# Reading a minibinder's interface with an acetyltransferase

The starting design is a 94-residue minibinder that rests its third and fourth helices against a GCN5-related N-acetyltransferase from Synergistales. All structures and binding outcomes here are computed, and none has been checked by experiment.

Target sequence: MEYAFSTPRTLLRGLEREDCAIMADFYNNRELLEGFLFPHEPVFPATKAEVEGLVDYFKQGNWFALCVEHRETHKPIGFAAIKPYMVNRVSFISICLSPEFWGHGYGTEVMNTLLEISFDYFNMRKACLCVCSFNERAIRSYEKVGFEVEGRLREVVYRNGRYFDLVWMGLTKNDHRNTAASA

Starting design: GIIEELKDRAEKVSDGKATPEEFVEVMKEFLDELEKEPRSPGNRIVVRFPLFEIYFFAQYFRPLERNNNTKDATVALEMILELLDELEDFMRNQ

Predicted starting complex, target first:
Amino acid sequence: MEYAFSTPRTLLRGLEREDCAIMADFYNNRELLEGFLFPHEPVFPATKAEVEGLVDYFKQGNWFALCVEHRETHKPIGFAAIKPYMVNRVSFISICLSPEFWGHGYGTEVMNTLLEISFDYFNMRKACLCVCSFNERAIRSYEKVGFEVEGRLREVVYRNGRYFDLVWMGLTKNDHRNTAASA
Amino acid sequence: GIIEELKDRAEKVSDGKATPEEFVEVMKEFLDELEKEPRSPGNRIVVRFPLFEIYFFAQYFRPLERNNNTKDATVALEMILELLDELEDFMRNQ
């Protein structure tokens, strides 16, 4: 089995403890806070020790956590994770990319690879994710991949003095295969 | 401990002996109590991250319950139970 996954412009490798300093920098970036897996955690800087604790939690738990590198530079440009829930065979997917890579299709490339891992490697029947309502570009991108909105939690995300919704989206393996066959 | 209490409460929802809304309120109470404690790097990330994740999954119940979508509510509950088991194992191995 190959442990390295790739897209046309990125390499996906296992997350390592040596990534914690870079990961902490990502968590301290104001623009990145909009795209965090748990958007309720603010605002003040994450320390390296806090991120190391999170990485230890991921490695001990059943998380498949990845560093996203740019193929040409080999520099980290983001992080991704898959949490497979084995009882119902549903995965939760998270992507966080550095802002300079937004709007150029990188997120879609990474998401397609994460879906491949989830459906074909982990044999999950469904993938789900959450996204803040103000992130309309991400929502549209996920809809183009085939995700559908399944729920909306009103006013649970606080950002810049305002409350926003948390949007839950899902995509079944069957619907993904049908969409790919039609393309 | 807190994790055992949350597992008991989630199982009562699964058995139909409690509502998902009752579970959300219990989660809110636990998170509020945790916020009163002094913050440290380990306390903030290691304990609070999975509890906030469980809280957001529990919030997912509300739209599912309101729409009588019991199958998806059951899926959300099973995801919570798996997270609680993993958190319990992690805390035991600290």
């Amino acid at each position: 089995m190959e442990y390295a996954f790739s897209t046309p412009r990125t390499l996906l490798r296992g997350l390592e403890r040596e990534d914690c300093a870079i990961m902490a920098d990502f968590y301290n970036n104001r623009e990145l806070l909009e795209g965090f897996l748990f958007p309720h955690e603010p605002v003040f800087p994450a320390t390296k020790a806090e991120v190391e604790g999170l990485v230890d939690y991921f490695k001990q738990g059943n998380w498949f956590a990845l560093c996203v590198e740019h193929r040409e530079t080999h520099k980290p440009i983001g992080f991704a994770a898959i949490k497979p829930y084995m009882v119902n065979r549903v995965s939760f997917i998270s992507i966080c990319l550095s802002p300079e890579f937004w709007g150029h299709g990188y997120g879609t490339e990474v998401m397609n690879t994460l879906l491949e891992i989830s459906f074909d490697y982990f044999n999950m029947r469904k993938a789900c994710l959450c996204v803040c309502s103000f992130n309309e570009r991400a929502i549209r991108s996920y809809e183009k991949v085939g995700f559908e909105v399944e729920g909306r939690l009103r006013e649970v995300v606080y950002r810049n003095g305002r409350y926003f919704d948390l949007v839950w989206m899902g995509l079944t393996k069957n619907d993904h295969r049908n969409t790919a066959a039609s393309a | 401990g807190i994790i055992e209490e949350l597992k008991d409460r989630a199982e009562k929802v699964s058995d139909g002996k409690a509502t998902p809304e009752e579970f959300v309120e219990v989660m809110k109470e636990f998170l509020d109590e945790l916020e009163k404690e002094p913050r440290s790097p380990g306390n903030r990330i290691v304990v609070r991250f999975p509890l906030f994740e469980i809280y957001f999954f529990a919030q997912y119940f509300r739209p599912l319950e309101r729409n009588n979508n019991t199958k998806d509510a059951t899926v959300a509950l099973e995801m919570i139970l798996e997270l609680l088991d993993e958190l319990e194992d992690f805390m035991r191995n600290q």

On helix 3, binder Phe49 and Pro50 meet target Tyr57, while binder Phe57 lies against target Tyr85, Phe92 and Trp168. On helix 4, binder Glu82 hydrogen-bonds to the backbone of target Met86 and Val87. Each trial swaps binder residues in the parent sequence, the best design up to that point.

## The aromatic surface and its borders

Trial 1: What comes of swapping phenylalanine 52 to alanine, glutamate 53 to tryptophan, glutamine 59 to leucine and asparagine 93 to aspartate?

Prediction: The set is expected to be neutral and is not kept. Ala52 settles against target Phe38 and Pro39, Trp53 finds target Phe92 and Cys130, and Leu59 adds target Val156. Possibly offsetting these gains, Asp93 loosens from target Gln60 and binder Glu82 loses its hydrogen bond to target Met86.

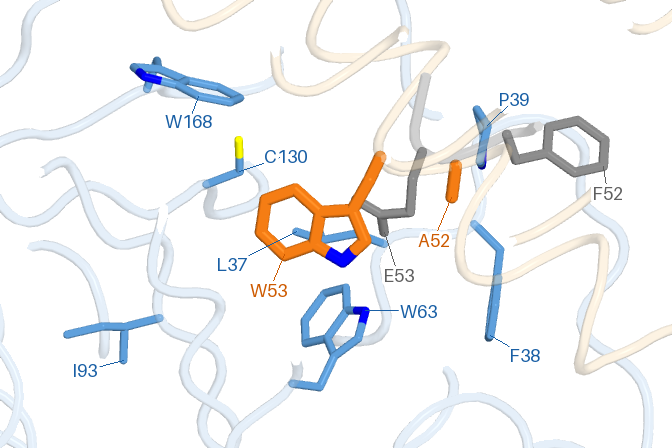
Glutamate 53 to tryptophan and phenylalanine 52 to alanine, with old side chains gray, new ones orange and target residues, including Phe38 and Cys130, blue. Here and below, any dashes link polar atoms that lie close in one sampled model; the description keeps to bonds found in a majority of the models.

Trial 2: How does methionine 79 to tyrosine fare?

Prediction: A weaker binder is expected, so the parent sequence stands. Met79 rests on target Tyr85, whereas the variant cannot be placed reliably. A rigid ring may not fit where a flexible chain does.

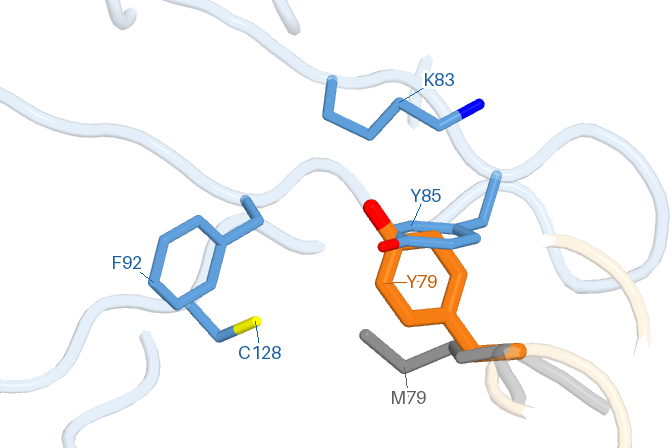
Methionine 79 to tyrosine, overlaid on the parent's pose near target Tyr85 and Phe92.

Trial 3: What about proline 41 to leucine?

Prediction: This swap is predicted to be deleterious and is dropped. Pro41 only grazes target Thr47, Ala49 and Glu50, and the variant's placement is uncertain, so the contacts offer no explanation.

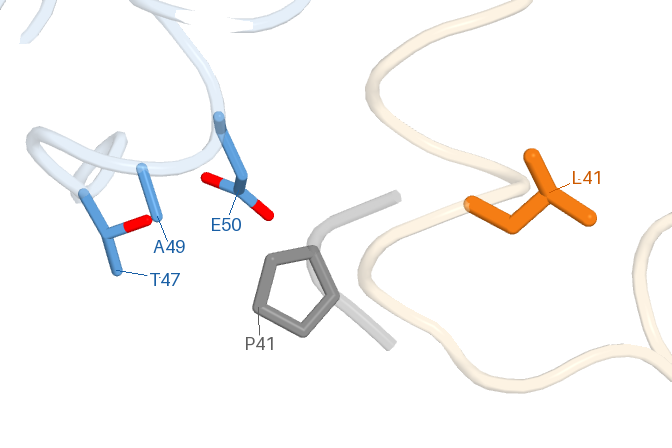
Proline 41 to leucine, overlaid on the parent's pose near target Thr47, Ala49 and Glu50.

Trial 4: What does phenylalanine 90 to glutamine do?

Prediction: It is predicted to be damaging, and Phe90 stays. Its ring lies against target Tyr57 and Gln60, a surface that polar glutamine may cover poorly. No dependable arrangement emerges for the variant.

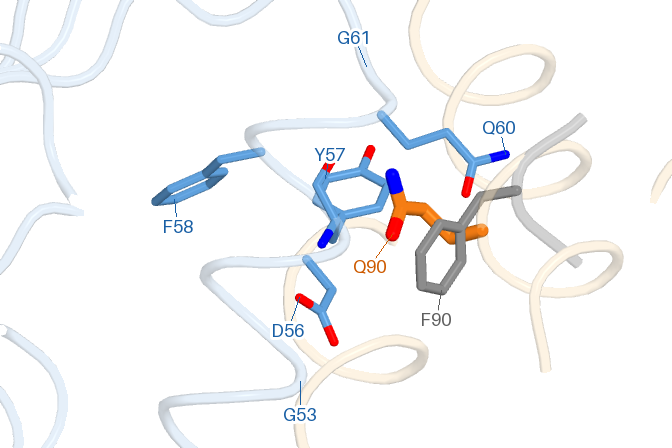
Phenylalanine 90 to glutamine, overlaid on the parent's pose near target Tyr57 and Gln60.

Trial 5: What follows from glutamate 53 to methionine with leucine 83 to aspartate?

Prediction: The pair is predicted to be beneficial and enters the parent sequence. Glu53 has no lasting partner, but Met53 nestles against target Phe38 and Phe92, oily rings suited to an uncharged chain. Asp83 turns a glancing contact with target Tyr85 into packing and a hydrogen bond. Either swap could account for the gain.

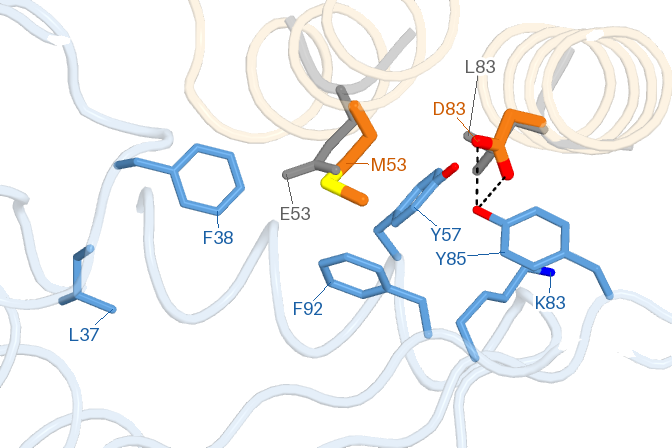
Glutamate 53 to methionine and leucine 83 to aspartate, with target Phe38, Tyr85 and Phe92.

## The target's loops and nearby contacts

Trial 6: Does arginine 48 to glycine make a difference?

Prediction: The swap is predicted to be tolerated, without gain, and is not adopted. Arg48's hydrogen bond to the backbone of target Glu41 disappears and the binder shifts. Binder Phe49 and Met53 lose some packing, while binder Met79 gains target Val90, perhaps compensating.

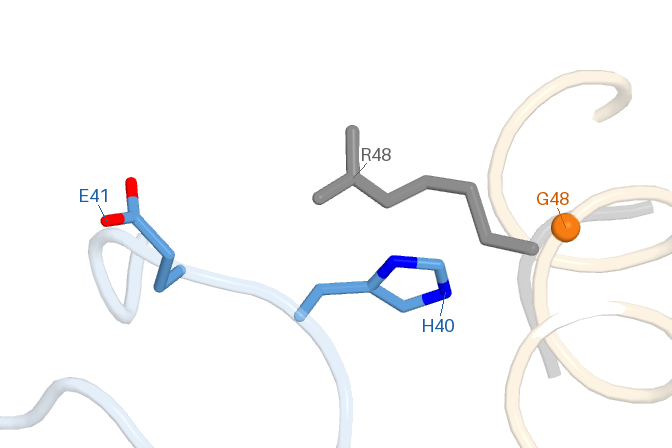
Arginine 48 to glycine, beside target His40 and Glu41.

Trial 7: How do isoleucine 45 to tyrosine, phenylalanine 57 to isoleucine, glutamine 59 to histidine and glutamate 86 to proline fare together?

Prediction: The variant is expected to be a weaker binder and is set aside. In the parent sequence, Ile45 touches target Glu50, Phe57 meets target Tyr85 and Trp168, Gln59 meets target Leu153, and Glu86 pairs with target Lys83. The variant has no trustworthy placement, and no single swap can be blamed.

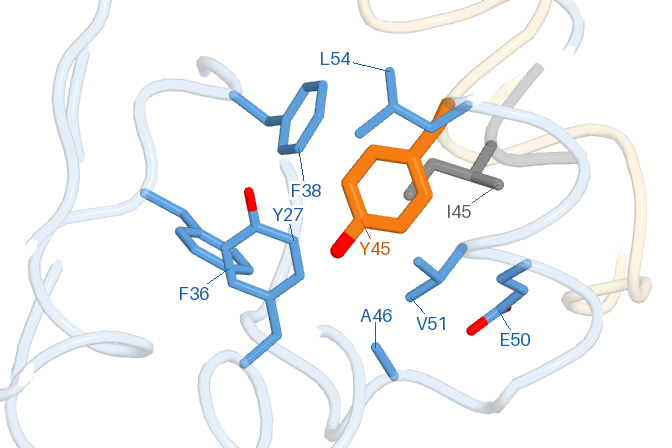
Isoleucine 45 to tyrosine, with target Phe38, Glu50 and Leu54.

Trial 8: What is the effect of glutamate 78 to asparagine?

Prediction: It is predicted to be advantageous and is carried forward. Asn78 keeps the hydrogen bond to target Asn88 and adds packing against target Val87, suggesting that a shorter, neutral side chain fits this loop more snugly. Binder Phe56 also gains target Pro39.

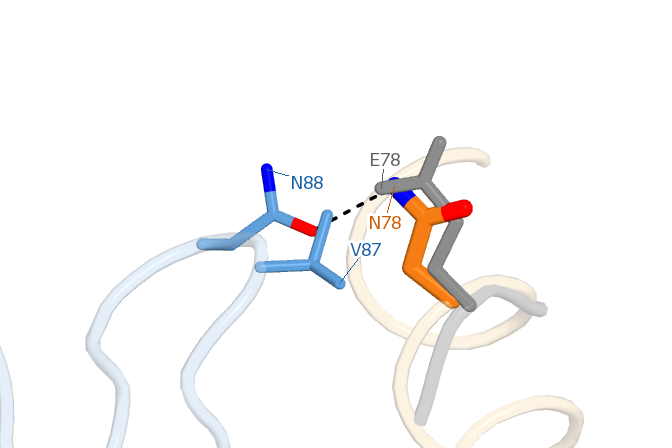
Glutamate 78 to asparagine, beside target Val87 and Asn88.

## The middle of the binding helices

Trial 9: What happens with methionine 53 to proline?

Prediction: Proline is predicted to be deleterious here, so methionine remains. Packing against target Phe38 and Phe92 gives way to faint contact with target Tyr85 and Trp168. Proline probably lacks the reach and may also distort helix 3.

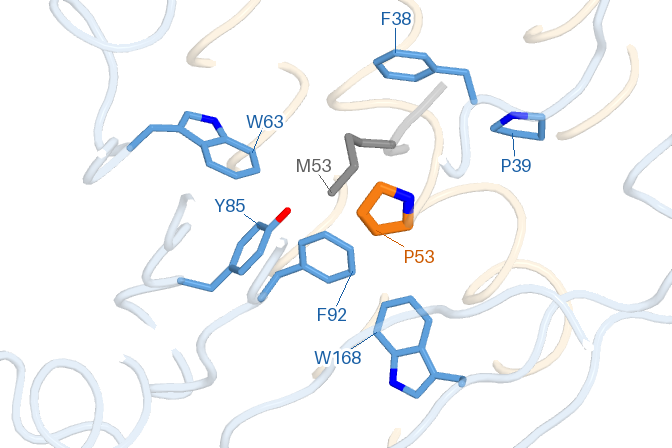
Methionine 53 to proline, with target Phe38, Tyr85, Phe92 and Trp168.

Trial 10: What about phenylalanine 49 to histidine, proline 50 to phenylalanine, phenylalanine 56 to leucine and valine 75 to isoleucine?

Prediction: A stronger binder is expected, and all four swaps are kept. As the binder repositions, Leu56 meets target Cys130 and Trp168 in place of Phe38, Pro39 and Leu166. His49 retains target Leu54 and Trp63 from a broader set of contacts, while Phe50 and Ile75 keep target Tyr57 and Asn88, respectively. Leucine's fit or the removal of a helical proline may help, but neither is tested alone.

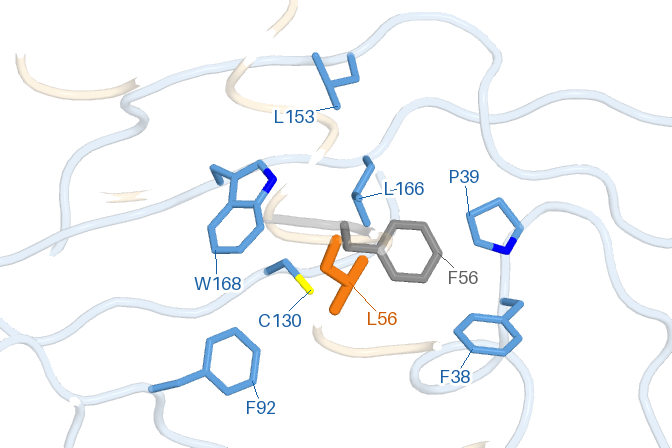
Phenylalanine 56 to leucine, with target Phe38, Pro39, Cys130 and Trp168.

Trial 11: How does leucine 51 to glycine combine with glutamate 82 to aspartate?

Prediction: The combination is predicted to be damaging and is discarded. Asp82 still touches target Tyr85 but seems too short for the backbone hydrogen bonds to target Met86 and Val87. Position 51 has no persistent target contact either way, though glycine could loosen its helix.

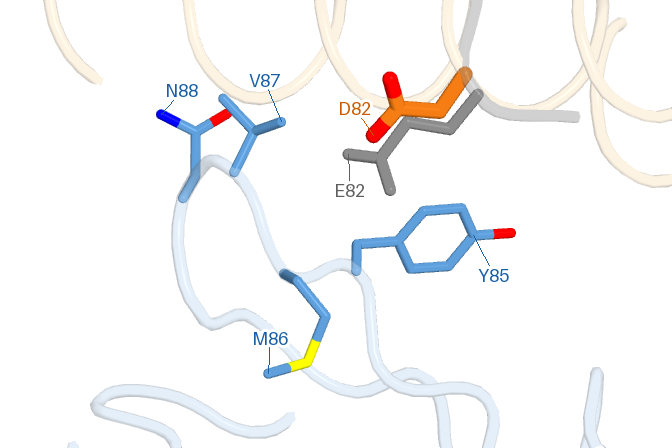
Glutamate 82 to aspartate, beside target Tyr85, Met86 and Val87.

## Along helix 3, from end to end

Trial 12: What comes of proline 63 to asparagine?

Prediction: This variant is expected to be a far stronger binder and becomes the parent sequence. Where Pro63 has no stable partner, Asn63 hydrogen-bonds to the backbone of target Arg152 and leans on target Leu153. The binder also moves, bringing its Val46 onto target Asp56 and its His49 onto target Tyr57, while its Arg44 loses a salt bridge to target Glu50. The gain may reflect this wider resettling.

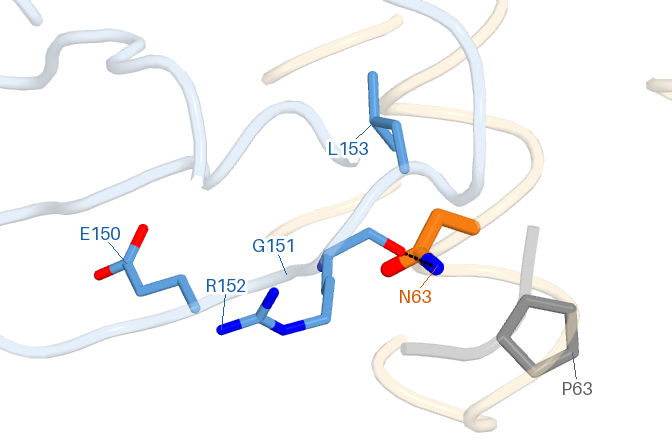
Proline 63 to asparagine near target Arg152 and Leu153, with the old binder overlaid on the new pose.

Trial 13: What do valine 46 to arginine and aspartate 83 to phenylalanine do?

Prediction: They are predicted to be severely deleterious, and neither is kept. Val46 fits against target Asp56, Tyr57 and Gln60, where arginine may be too bulky. Phenylalanine cannot reproduce Asp83's hydrogen bond to target Tyr85. Both explanations are tentative, since the variant's position is unresolved.

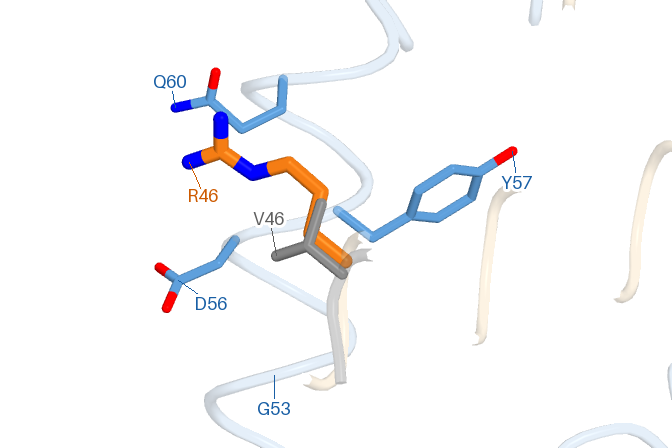
Valine 46 to arginine, overlaid on the parent's pose near target Asp56, Tyr57 and Gln60.

Trial 14: How about phenylalanine 50 to leucine, leucine 56 to arginine, glutamine 59 to methionine and leucine 64 to valine?

Prediction: A weaker binder is expected, leaving the parent sequence unchanged. Leu50 keeps target Tyr57 but loses Gln60 and Gly61. Arg56 trades target Cys130 and Trp168 for Leu166, putting a possibly costly charge on a nonpolar surface. Met59 gains packing against target Leu153 and Val156, and position 64 stays peripheral.

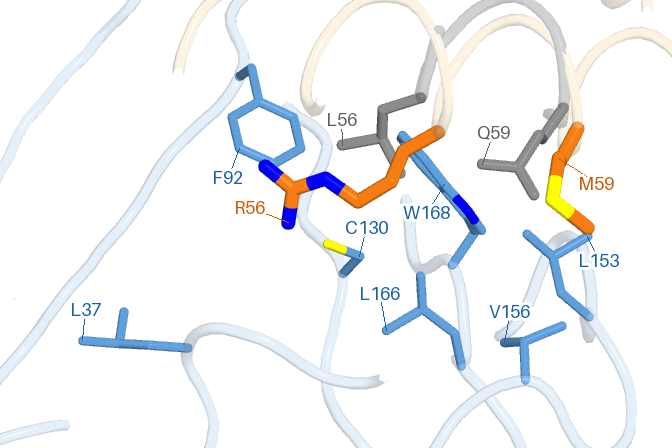
Leucine 56 to arginine and glutamine 59 to methionine, with target Leu153, Leu166 and Trp168.

Trial 15: What follows from glycine 42 to arginine, isoleucine 45 to threonine, glutamine 59 to arginine and glutamate 86 to proline?

Prediction: The set is predicted to be beneficial and is adopted. Unlike the unengaged glycine, Arg42 forms salt bridges with target Glu52 and Asp56, which may outweigh repulsion from target Arg17. Thr45 adds target Glu50, and Arg59 gains a hydrogen bond to the backbone of target Arg154. Pro86 gives up the salt bridge to target Lys83, but its backbone hydrogen-bonds to target Gln60. The credit cannot be divided among them.

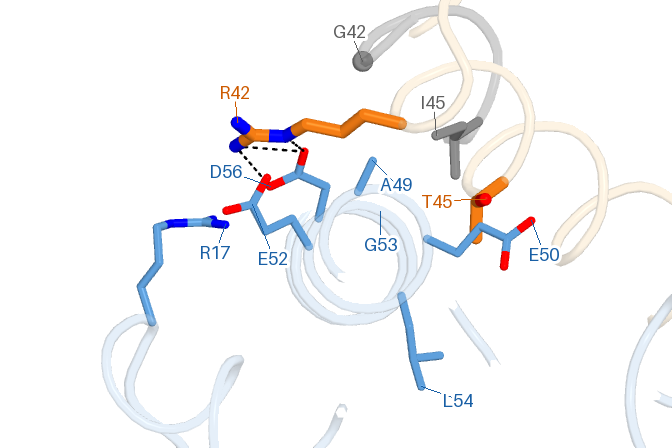
Isoleucine 45 to threonine and glycine 42 to arginine, with target Arg17, Glu50, Glu52 and Asp56.

Trial 16: What happens with histidine 49 to phenylalanine, phenylalanine 57 to histidine, asparagine 63 to aspartate and alanine 76 to asparagine?

Prediction: These swaps are predicted to be damaging and are dropped. His49 sits against target Pro39, Leu54 and Tyr57, whereas Phe49 merely skims the target's Leu37 to Pro39 loop. His57 keeps target Trp168 but loses Tyr85 and Phe92. Positions 63 and 76 make little contact before or after, so lost packing is the likelier cause.

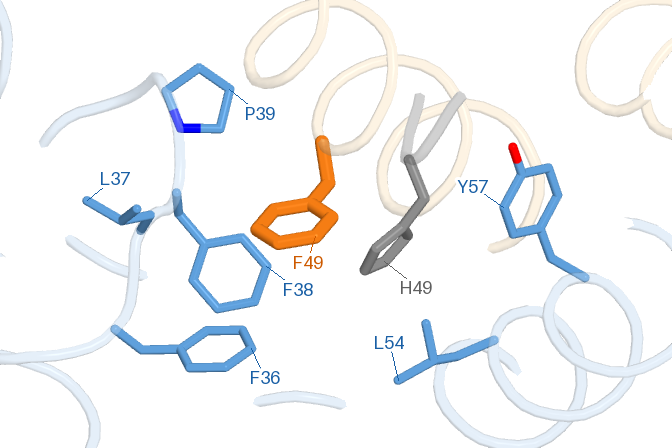
Histidine 49 to phenylalanine, with target Pro39, Leu54 and Tyr57.

## The whole interface

The best design comes from trial 15 and also carries the swaps of trials 5, 8, 10 and 12. It is expected to be a far stronger binder than the start, with a confidently modelled interface.

Final design: GIIEELKDRAEKVSDGKATPEEFVEVMKEFLDELEKEPRSPRNRTVVRHFLFMIYLFARYFRNLERNNNTKDATIALNMILEDLDPLEDFMRNQ

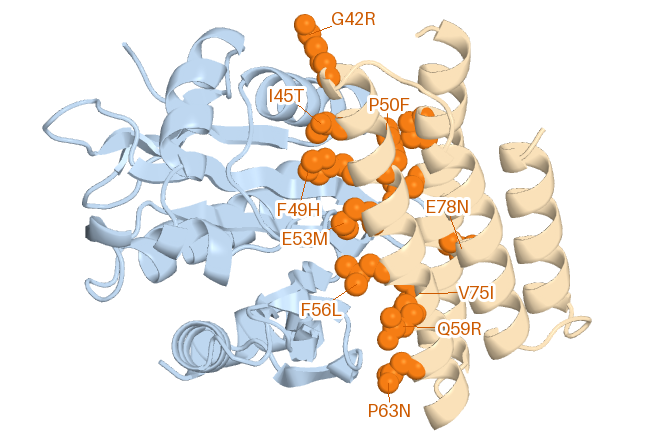
The final complex, with the target pale blue, the binder pale orange and side chains that differ from the start as orange spheres.

The predictions favor a nonpolar center, with binder Met53, Leu56 and Phe57 covering target Tyr85, Phe92, Cys130 and Trp168. A compact Val46 and the rings of His49, Phe50 and Phe90 let the binder cover the target helix around Tyr57.

Around that center, they favor polar partners. Binder Asn78, Glu82 and Asp83 hydrogen-bond along target Tyr85 to Asn88, binder Arg42 faces acidic target Glu52 and Asp56, and binder Arg59 and Tyr60 reach target Arg154 and Glu150. Asparagines 63 and 78 are the only gains isolated by single swaps, although Asn63's direct contacts fade in the final model.

The predictions disfavor proline at binder position 53, tyrosine at 79, glutamine at 90 and leucine at 41. Less certainly, because those swaps come in groups, they argue against shortening Glu82, placing a charge at 56, replacing Phe57 or adding bulk at 46 and 83.